# Shaping a minibinder for TsaE

The target is the tRNA threonylcarbamoyladenosine biosynthesis protein TsaE from Chitinophaga.

Target sequence: MEWTFSQEELSATAASFWQHYKGQHIFTLEGPMGAGKTTFVKALCAARGVEDATASPTFSIINEYAFSENGQQYSIYHLDLYRLKDEEEAIAAGVEDTLYREHAISFVEWPDIISDLLPPETVRLQLSVLPDKKRLLRVG

Starting binder: PEELERRFSEDELRSYARMVANFFRVGREKGLSPEEATEKALARMSRRLNRREVAFVMRRYPEIFEKVPRDEFDAFYRIVAQ

The predicted pose of the binder on its target:
């Protein structure tokens, strides 16, 4: 599945994404630096009703965004593993526990060091920049 | 069993069951034998649940293991419960 979108279409793209993947819990997000991965995650958070979408201090490898849906509290976790060396560091930082938390959705940037921690049903997202400055989001 | 339910919430126990299921499945997909995959899963769980507790969550939450083939689940449980 693919989306091609401009910055003006970002919110609509995020809403459309959730219509297809609302039941999924673990996503990887890959793409070149500067493709807008963090901006896209924030749009996904906003589309689920996260009101405090301003990131906590950027010193954290794991950022948490809370929302309510049908009376249940959920969390979206944005994990940026760029600075970690290996799986052991990721586990020590709480990545493994986060990935398997109930009522949680995770988006993992730079997932290579934790490939063995990811369940087979992990949805892989690729974000790329098109020649006209639009973005292409590809699943798979 | 009742002591485990007092130490951990239902959500925590379900999370542990998902970890157990996933660690076994990943080991099997990488070609480990059922014995090797079980041993690796138990080792990765060791700071959270001991062997007896792993057996308990496997019995308590069978729906979480639905993606594990039945014959492999039976082999996995037999090894854990030894």
């Amino acid at each position: 599945m693919e989306w091609t979108f401009s910055q003006e279409e970002l919110s609509a793209t995020a809403a459309s994404f959730w219509q297809h993947y609302k039941g999924q819990h673990i996503f990887t997000l890959e793409g070149p630096m500067g493709a807008g991965k963090t901006t896209f995650v924030k749009a996904l958070c906003a589309a689920r009703g996260v009101e405090d979408a301003t990131a906590s201090p950027t010193f954290s490898i794991i950022n948490e965004y809370a929302f309510s849906e049908n009376g249940q509290q959920y969390s979206i976790y944005h994990l940026d593993l760029y600075r970690l060396k290996d799986e052991e560091e990721a586990i020590a930082a709480g990545v493994e526990d986060t990935l398997y938390r109930e009522h949680a959705i995770s988006f993992v940037e730079w997932p290579d060091i934790i490939s063995d921690l990811l369940p087979p049903e992990t949805v892989r997202l690729q974000l790329s920049v098109l020649p006209d400055k639009k973005r292409l989001l590809r699943v798979g | 069993p009742e002591e485990l339910e007092r130490r951990f919430s239902e959500d925590e126990l379900r999370s542990y069951a998902r970890m157990v299921a996933n660690f076994f499945r990943v080991g099997r997909e990488k070609g480990l034998s059922p014995e090797e995959a079980t041993e690796k899963a138990l080792a990765r769980m060791s700071r959270r649940l001991n062997r007896r507790e792993v057996a308990f969550v496997m019995r308590r939450y069978p729906e979480i293991f639905e993606k594990v083939p039945r014959d492999e689940f039976d082999a996995f449980y037999r090894i854990v419960a030894q």

All structures and binding outcomes here are computed predictions, not measurements.

## The contacts at Glu121 and Glu102

K67R vs. the starting design, our current lead: predicted to be equivalent. The binder's Lys67 sits in a loop and forms a salt bridge with the target's Glu121. Arginine keeps the charge and the bridge, and the closer contact it adds brings no clear benefit, so lysine stays.

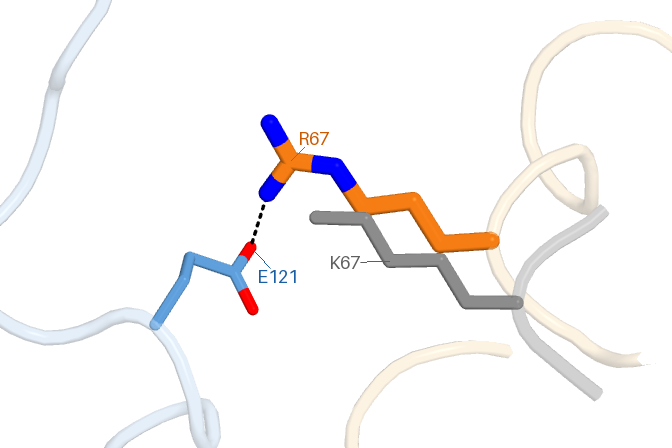
K67R beside the target's Glu121, with the old side chain in gray, the new one in orange and target residues in blue. In every panel, a dashed line is a polar contact in that particular model; the discussion ignores those that don't recur across predictions.

R14G is a predicted regression from the current lead. Arg14, on the binder's helix 2, lies against the target's Glu102 and pairs with its charge. With glycine, the model finds no reliable binding arrangement. Losing the salt bridge may be responsible, and glycine also tends to destabilize helices.

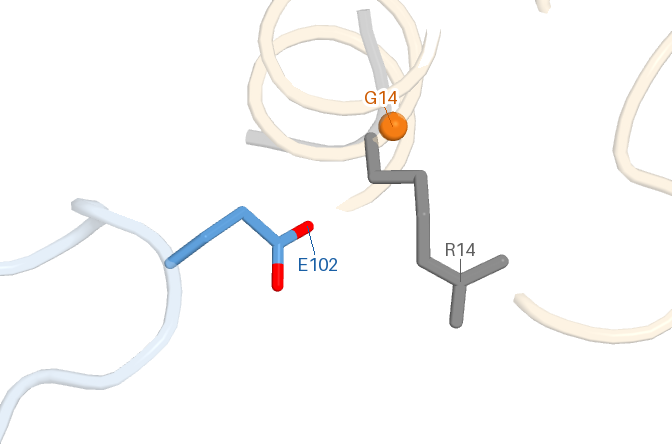
R14G and the target's Glu102.

## Helix 2 from Glu96 to Pro120

With V26T, predicted association is on par with the current lead. The binder's Val26 only grazes the target's Asp116 and Leu118. Threonine has a similar shape and also brushes Pro120, but its hydroxyl finds no hydrogen bond to the target. Valine stays.

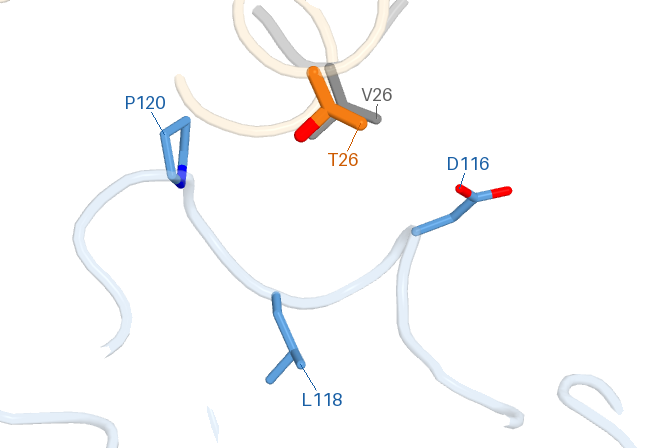
V26T near the target's Asp116, Leu118 and Pro120.

Per the model, F23Y probably enhances recognition of the target by a wide margin. The binder's Phe23 rests against the target's Glu96, offering a nonpolar ring to a charged group. Tyrosine hydrogen-bonds to that glutamate and leans on the target's Leu117, so it seems to suit both the polar and the greasy parts of this surface.

Its neighbors adjust too. The binder's Met19 and Val26 settle against the target's Glu96 and Pro120, respectively, while the binder's Asn22 loses its hydrogen bond to Tyr100 and Arg44 its salt bridge to Glu96. This mutant becomes the current lead.

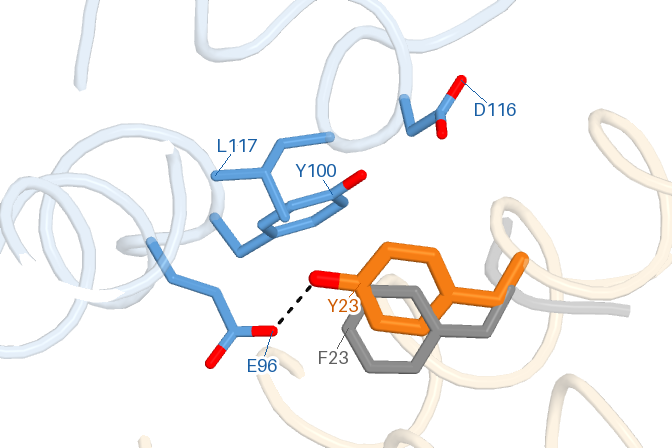
F23Y among the target's Glu96, Tyr100, Asp116 and Leu117.

E29M vs. the current lead: predicted to be much weaker. The binder's Glu29 lies against the target's Pro120. Methionine might seem a natural partner for a proline ring, yet the mutant has no dependable docked position. That contact alone does not explain so large a drop.

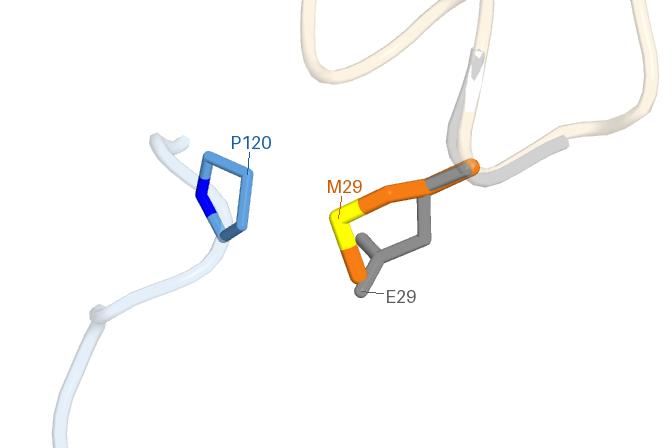
E29M, laid onto the earlier design's pose, beside the target's Pro120.

## Arginines in and around helix 3

R25Y+R44F is a large predicted regression. On the binder's helix 2, Tyr25 keeps the arginine's contact with the target's Pro120 but loses the salt bridge to Glu121. On helix 3, Phe44 trades a salt bridge with the target's Glu87 for contact with Leu117. The binder's Arg18 gains a hydrogen bond to the target's Tyr100 backbone. Neutral rings appear to be poor replacements for charge pairs here, though the blame cannot be divided between the mutations.

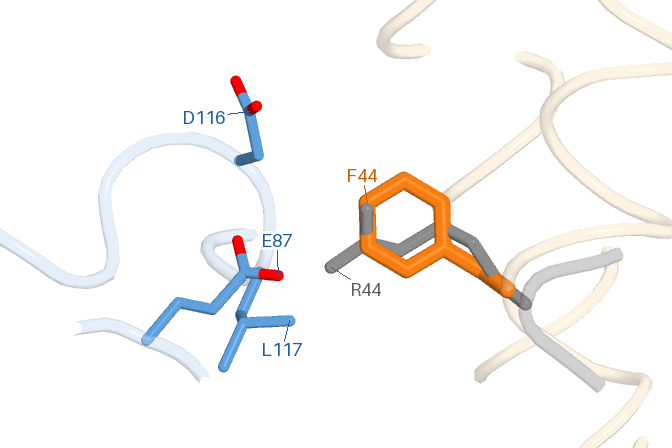
R44F with the target's Glu87, Asp116 and Leu117.

For the binder carrying R48Y, association is predicted to be strongly disfavored. Arg48, in the loop after helix 3, bridges to the target's Glu96 and Asp97. Tyrosine cannot balance their negative charge. The binder shifts, and Tyr48 instead hydrogen-bonds to the backbone of the target's Arg83.

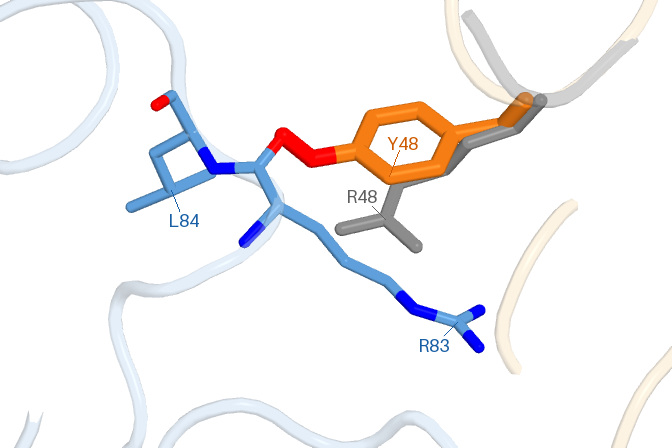
R48Y near the target's Arg83 and Leu84, with the old binder laid onto the new pose.

The model suggests that R47V probably impairs recognition severely. Neither arginine nor valine at this binder loop position makes lasting contact with the target. Elsewhere, the binder's Tyr23 swaps its packing against the target's Leu117 for Glu96, Lys67 loses its bridge to Glu121, and Arg18 gains a hydrogen bond to the Tyr100 backbone. The effect looks indirect, perhaps through loop shape or reduced positive charge near an acidic surface.

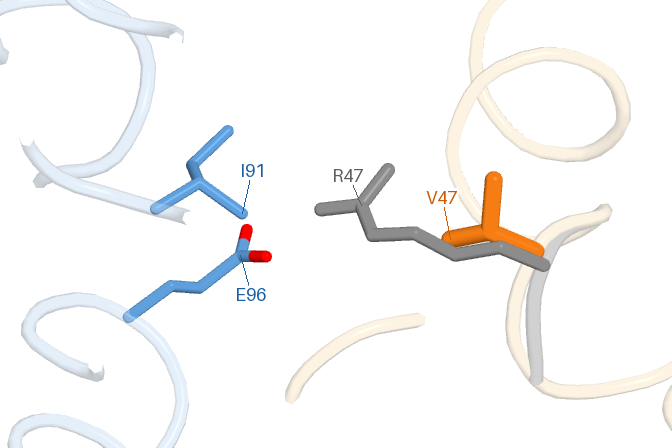
R47V with the target's Ile91 and Glu96.

R44H vs. the current lead: predicted to be weaker. The binder's Arg44 reaches the target's Glu87 to form a salt bridge, whereas histidine, shorter and mostly neutral, only skims Glu87 and Leu117. Made alone, this mutation suggests that the position needs reach and positive charge. The F23Y design remains the lead.

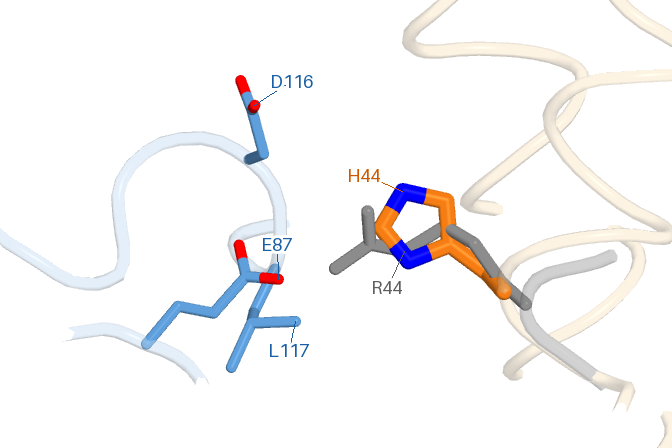
R44H with the target's Glu87, Asp116 and Leu117.

## Helix 2 beside Tyr100 and the Leu118 loop

V26N+R51P is a predicted improvement on the current lead. Like valine, the binder's Asn26 sits against the target's Pro120, but its amide also hydrogen-bonds to the backbone of Asp116 and Leu118, which threonine did not do. Position 51, on the binder's helix 4, has no persistent target contact before or after. The binder's Arg18 also gains contact with the target's Tyr100 and hydrogen bonds to the backbone of Tyr100 and Arg101.

Asn26 offers the more visible explanation, but neither mutation is tested alone. Both carry forward into the new lead.

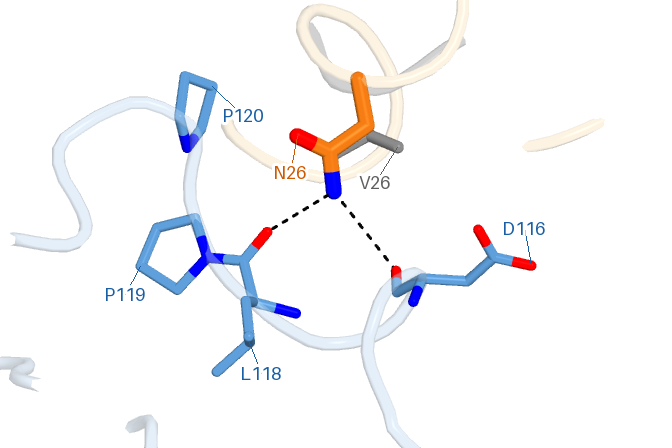
V26N against the target's Asp116, Leu118, Pro119 and Pro120.

With N22S, predicted association is favored over the current lead. The binder's Asn22 touches the target's Tyr100, Pro119 and Pro120. Serine gives up Pro120, keeps the others and restores the hydrogen bond to Tyr100 that disappeared with F23Y. The smaller side chain may place its polar group better in this space. Ser22 joins the lead.

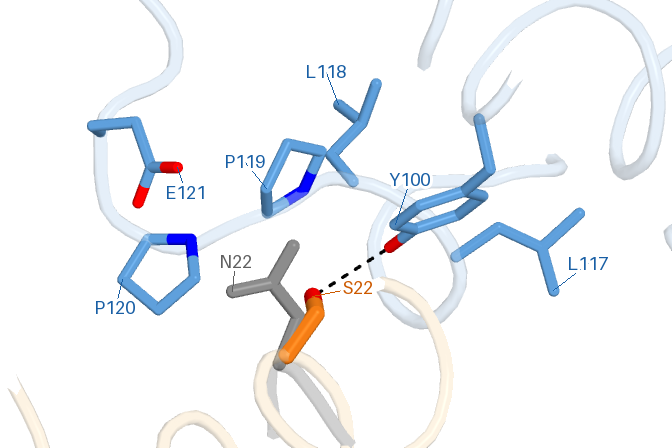
N22S between the target's Tyr100 and its stretch from Leu117 to Glu121.

Per the model, Y23V+K67D probably impairs recognition greatly. The binder's Val23 loses both the hydrogen bond to the target's Glu96 and the contact with Leu117. Asp67 gives up what is by now a faint touch on the target's Glu121, and the binder's Arg44 switches its salt bridge from Glu87 to Glu96. Losing tyrosine is a plausible cause, given F23Y, but the added negative charge may also contribute.

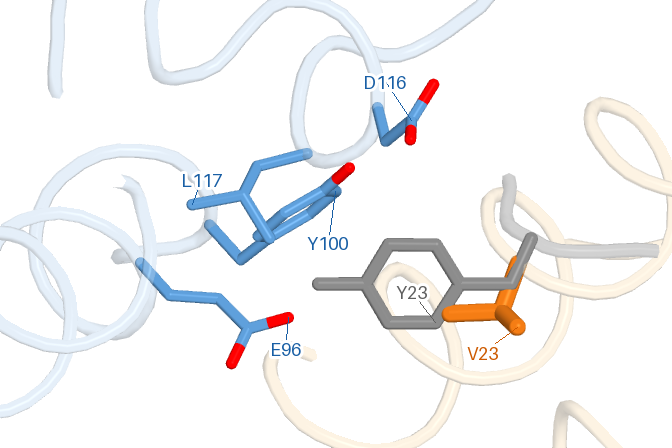
Y23V among the target's Glu96, Tyr100, Asp116 and Leu117.

S22P+R44Y vs. the current lead: predicted to be far weaker. The model cannot place this binder with confidence. Proline removes the hydroxyl that Ser22 offers the target's Tyr100 and may distort helix 2. Tyrosine removes the charge with which the binder's Arg44 now bridges to the target's Glu87 and Asp116. Either could account for the result.

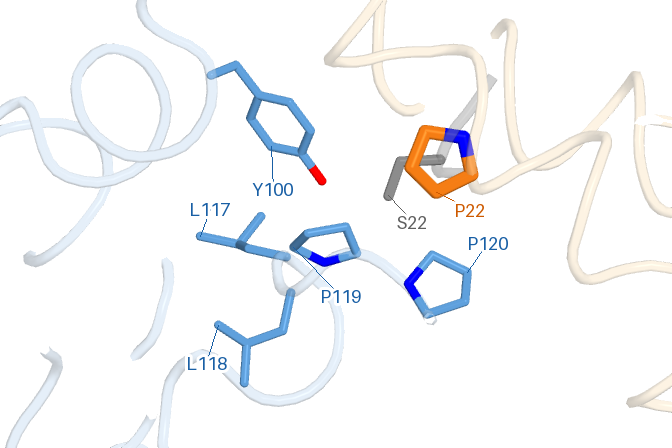
S22P, laid onto the earlier design's pose, with the target's Tyr100 and Leu117 through Pro120.

## Around Glu96 and Asp97

M19E+R44M is a large predicted regression, with no trustworthy docked arrangement. The binder's Met19, on helix 2, nestles against the target's Glu96 and Tyr100, so glutamate would bring like charges together. Methionine at binder position 44 cannot form the bridges to the target's Glu87 and Asp116. Both mutations make the binder more negative against an acidic surface, and their effects cannot be separated.

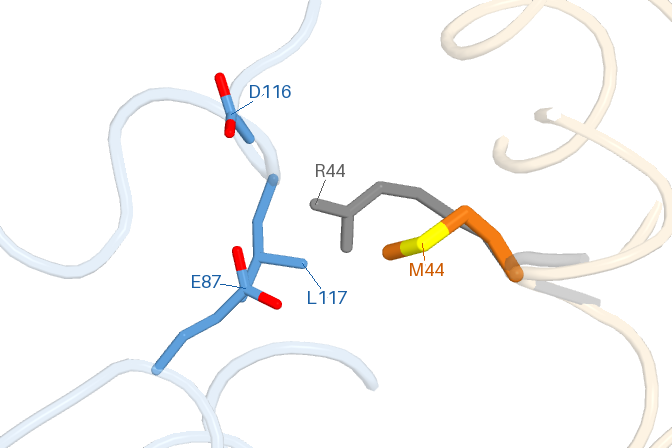
R44M, laid onto the earlier design's pose, with the target's Glu87, Asp116 and Leu117.

For the binder carrying M19R, predicted association is on par with the current lead. Arginine keeps methionine's contacts with the target's Glu96 and Tyr100 and adds salt bridges to Glu96 and Asp97. However, the binder's Arg48 loses its own bridge to Glu96, and its Glu29 leaves the target's Pro120. The arginines may be competing for one acidic patch, so that gains and losses cancel. Met19 stays.

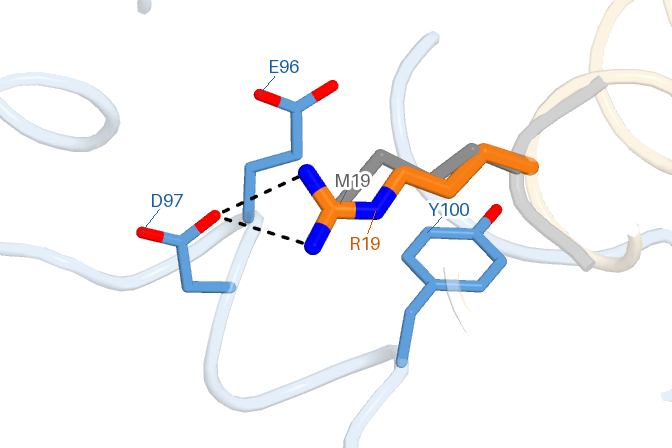
M19R with the target's Glu96, Asp97 and Tyr100.

In the model, R48W probably impairs recognition sharply. The bridges from the binder's Arg48 to the target's Glu96 and Asp97 vanish, and the binder docks differently. Trp48 now lies against the target's Glu30, Gly31, Pro32, Gln126 and Ser128, hydrogen-bonding to Ser128 and the Leu127 backbone. These contacts belong to another binding arrangement and apparently do not make up for the original one.

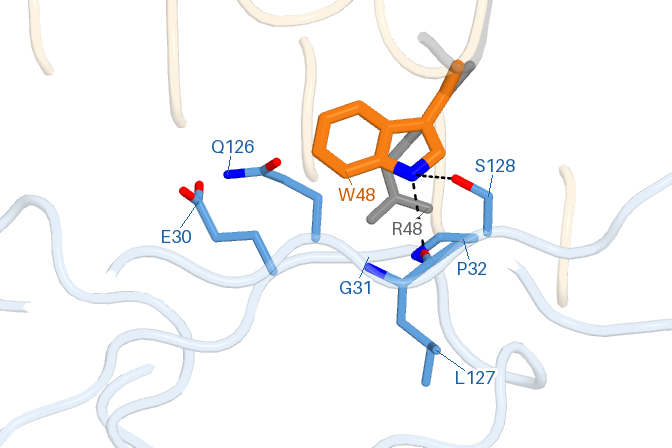
R48W with the target's Glu30, Gly31, Pro32, Gln126, Leu127 and Ser128, with the old binder laid onto the new pose.

R48G vs. the current lead: predicted to be weaker. Glycine at this binder position loses the same salt bridges and makes no regular target contact. The drop is milder than with tyrosine or tryptophan, suggesting that losing the charge is costly and that a bulky ring adds harm by favoring another placement.

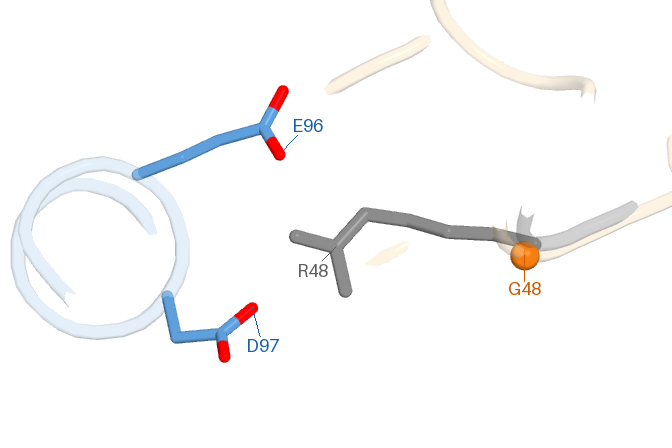
R48G with the target's Glu96 and Asp97.

## The whole interface

The best design overall carries N22S+F23Y+V26N+R51P. It is predicted to bind far better than the starting design, with a confidently modelled interface.

Final binder: PEELERRFSEDELRSYARMVASYFRNGREKGLSPEEATEKALARMSRRLNPREVAFVMRRYPEIFEKVPRDEFDAFYRIVAQ

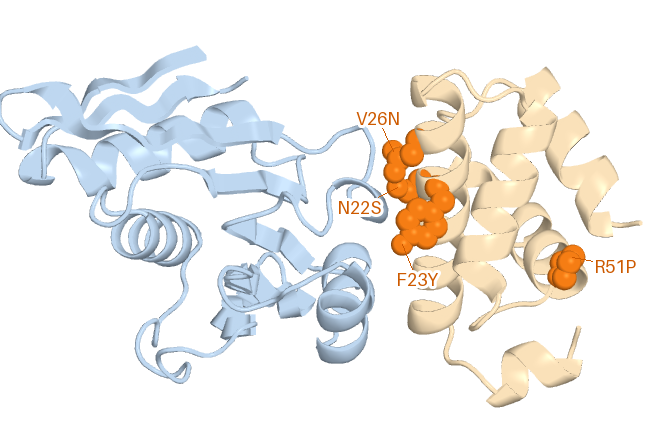
The final complex, with the target in pale blue, the binder in pale orange and side chains that differ from the start as orange spheres.

## What TsaE wants from a binder

The predictions favor a helix that combines close packing with well-placed hydrogen bonds. Tyrosine at binder position 23, engaging the target's Glu96 and Leu117, gives the largest gain. A small serine at 22 suits the target's Tyr100 and Pro119. Asparagine at 26 reaches the target's Leu118 backbone, though its benefit is only seen together with Pro51. Position 19 accepts methionine or arginine.

Around that center, the predictions favor positive side chains facing the target's acids. The binder's Arg14 and Arg18 pair with Glu102, Arg25 with Glu121, Lys30 with Asp116, Arg44 with Glu87 and Asp116, and Arg48 with Glu96 and Asp97. Single mutations support the arginines at 14, 44 and 48 most directly.

The predictions disfavor swapping those arginines for neutral residues, especially aromatic rings at 48. Mutants that add an acid or put proline inside helix 2 also fare poorly, though each carries another mutation. The binder's Glu29 and Arg47 are worth keeping too, since replacing either is predicted to cost far more than its direct contacts suggest.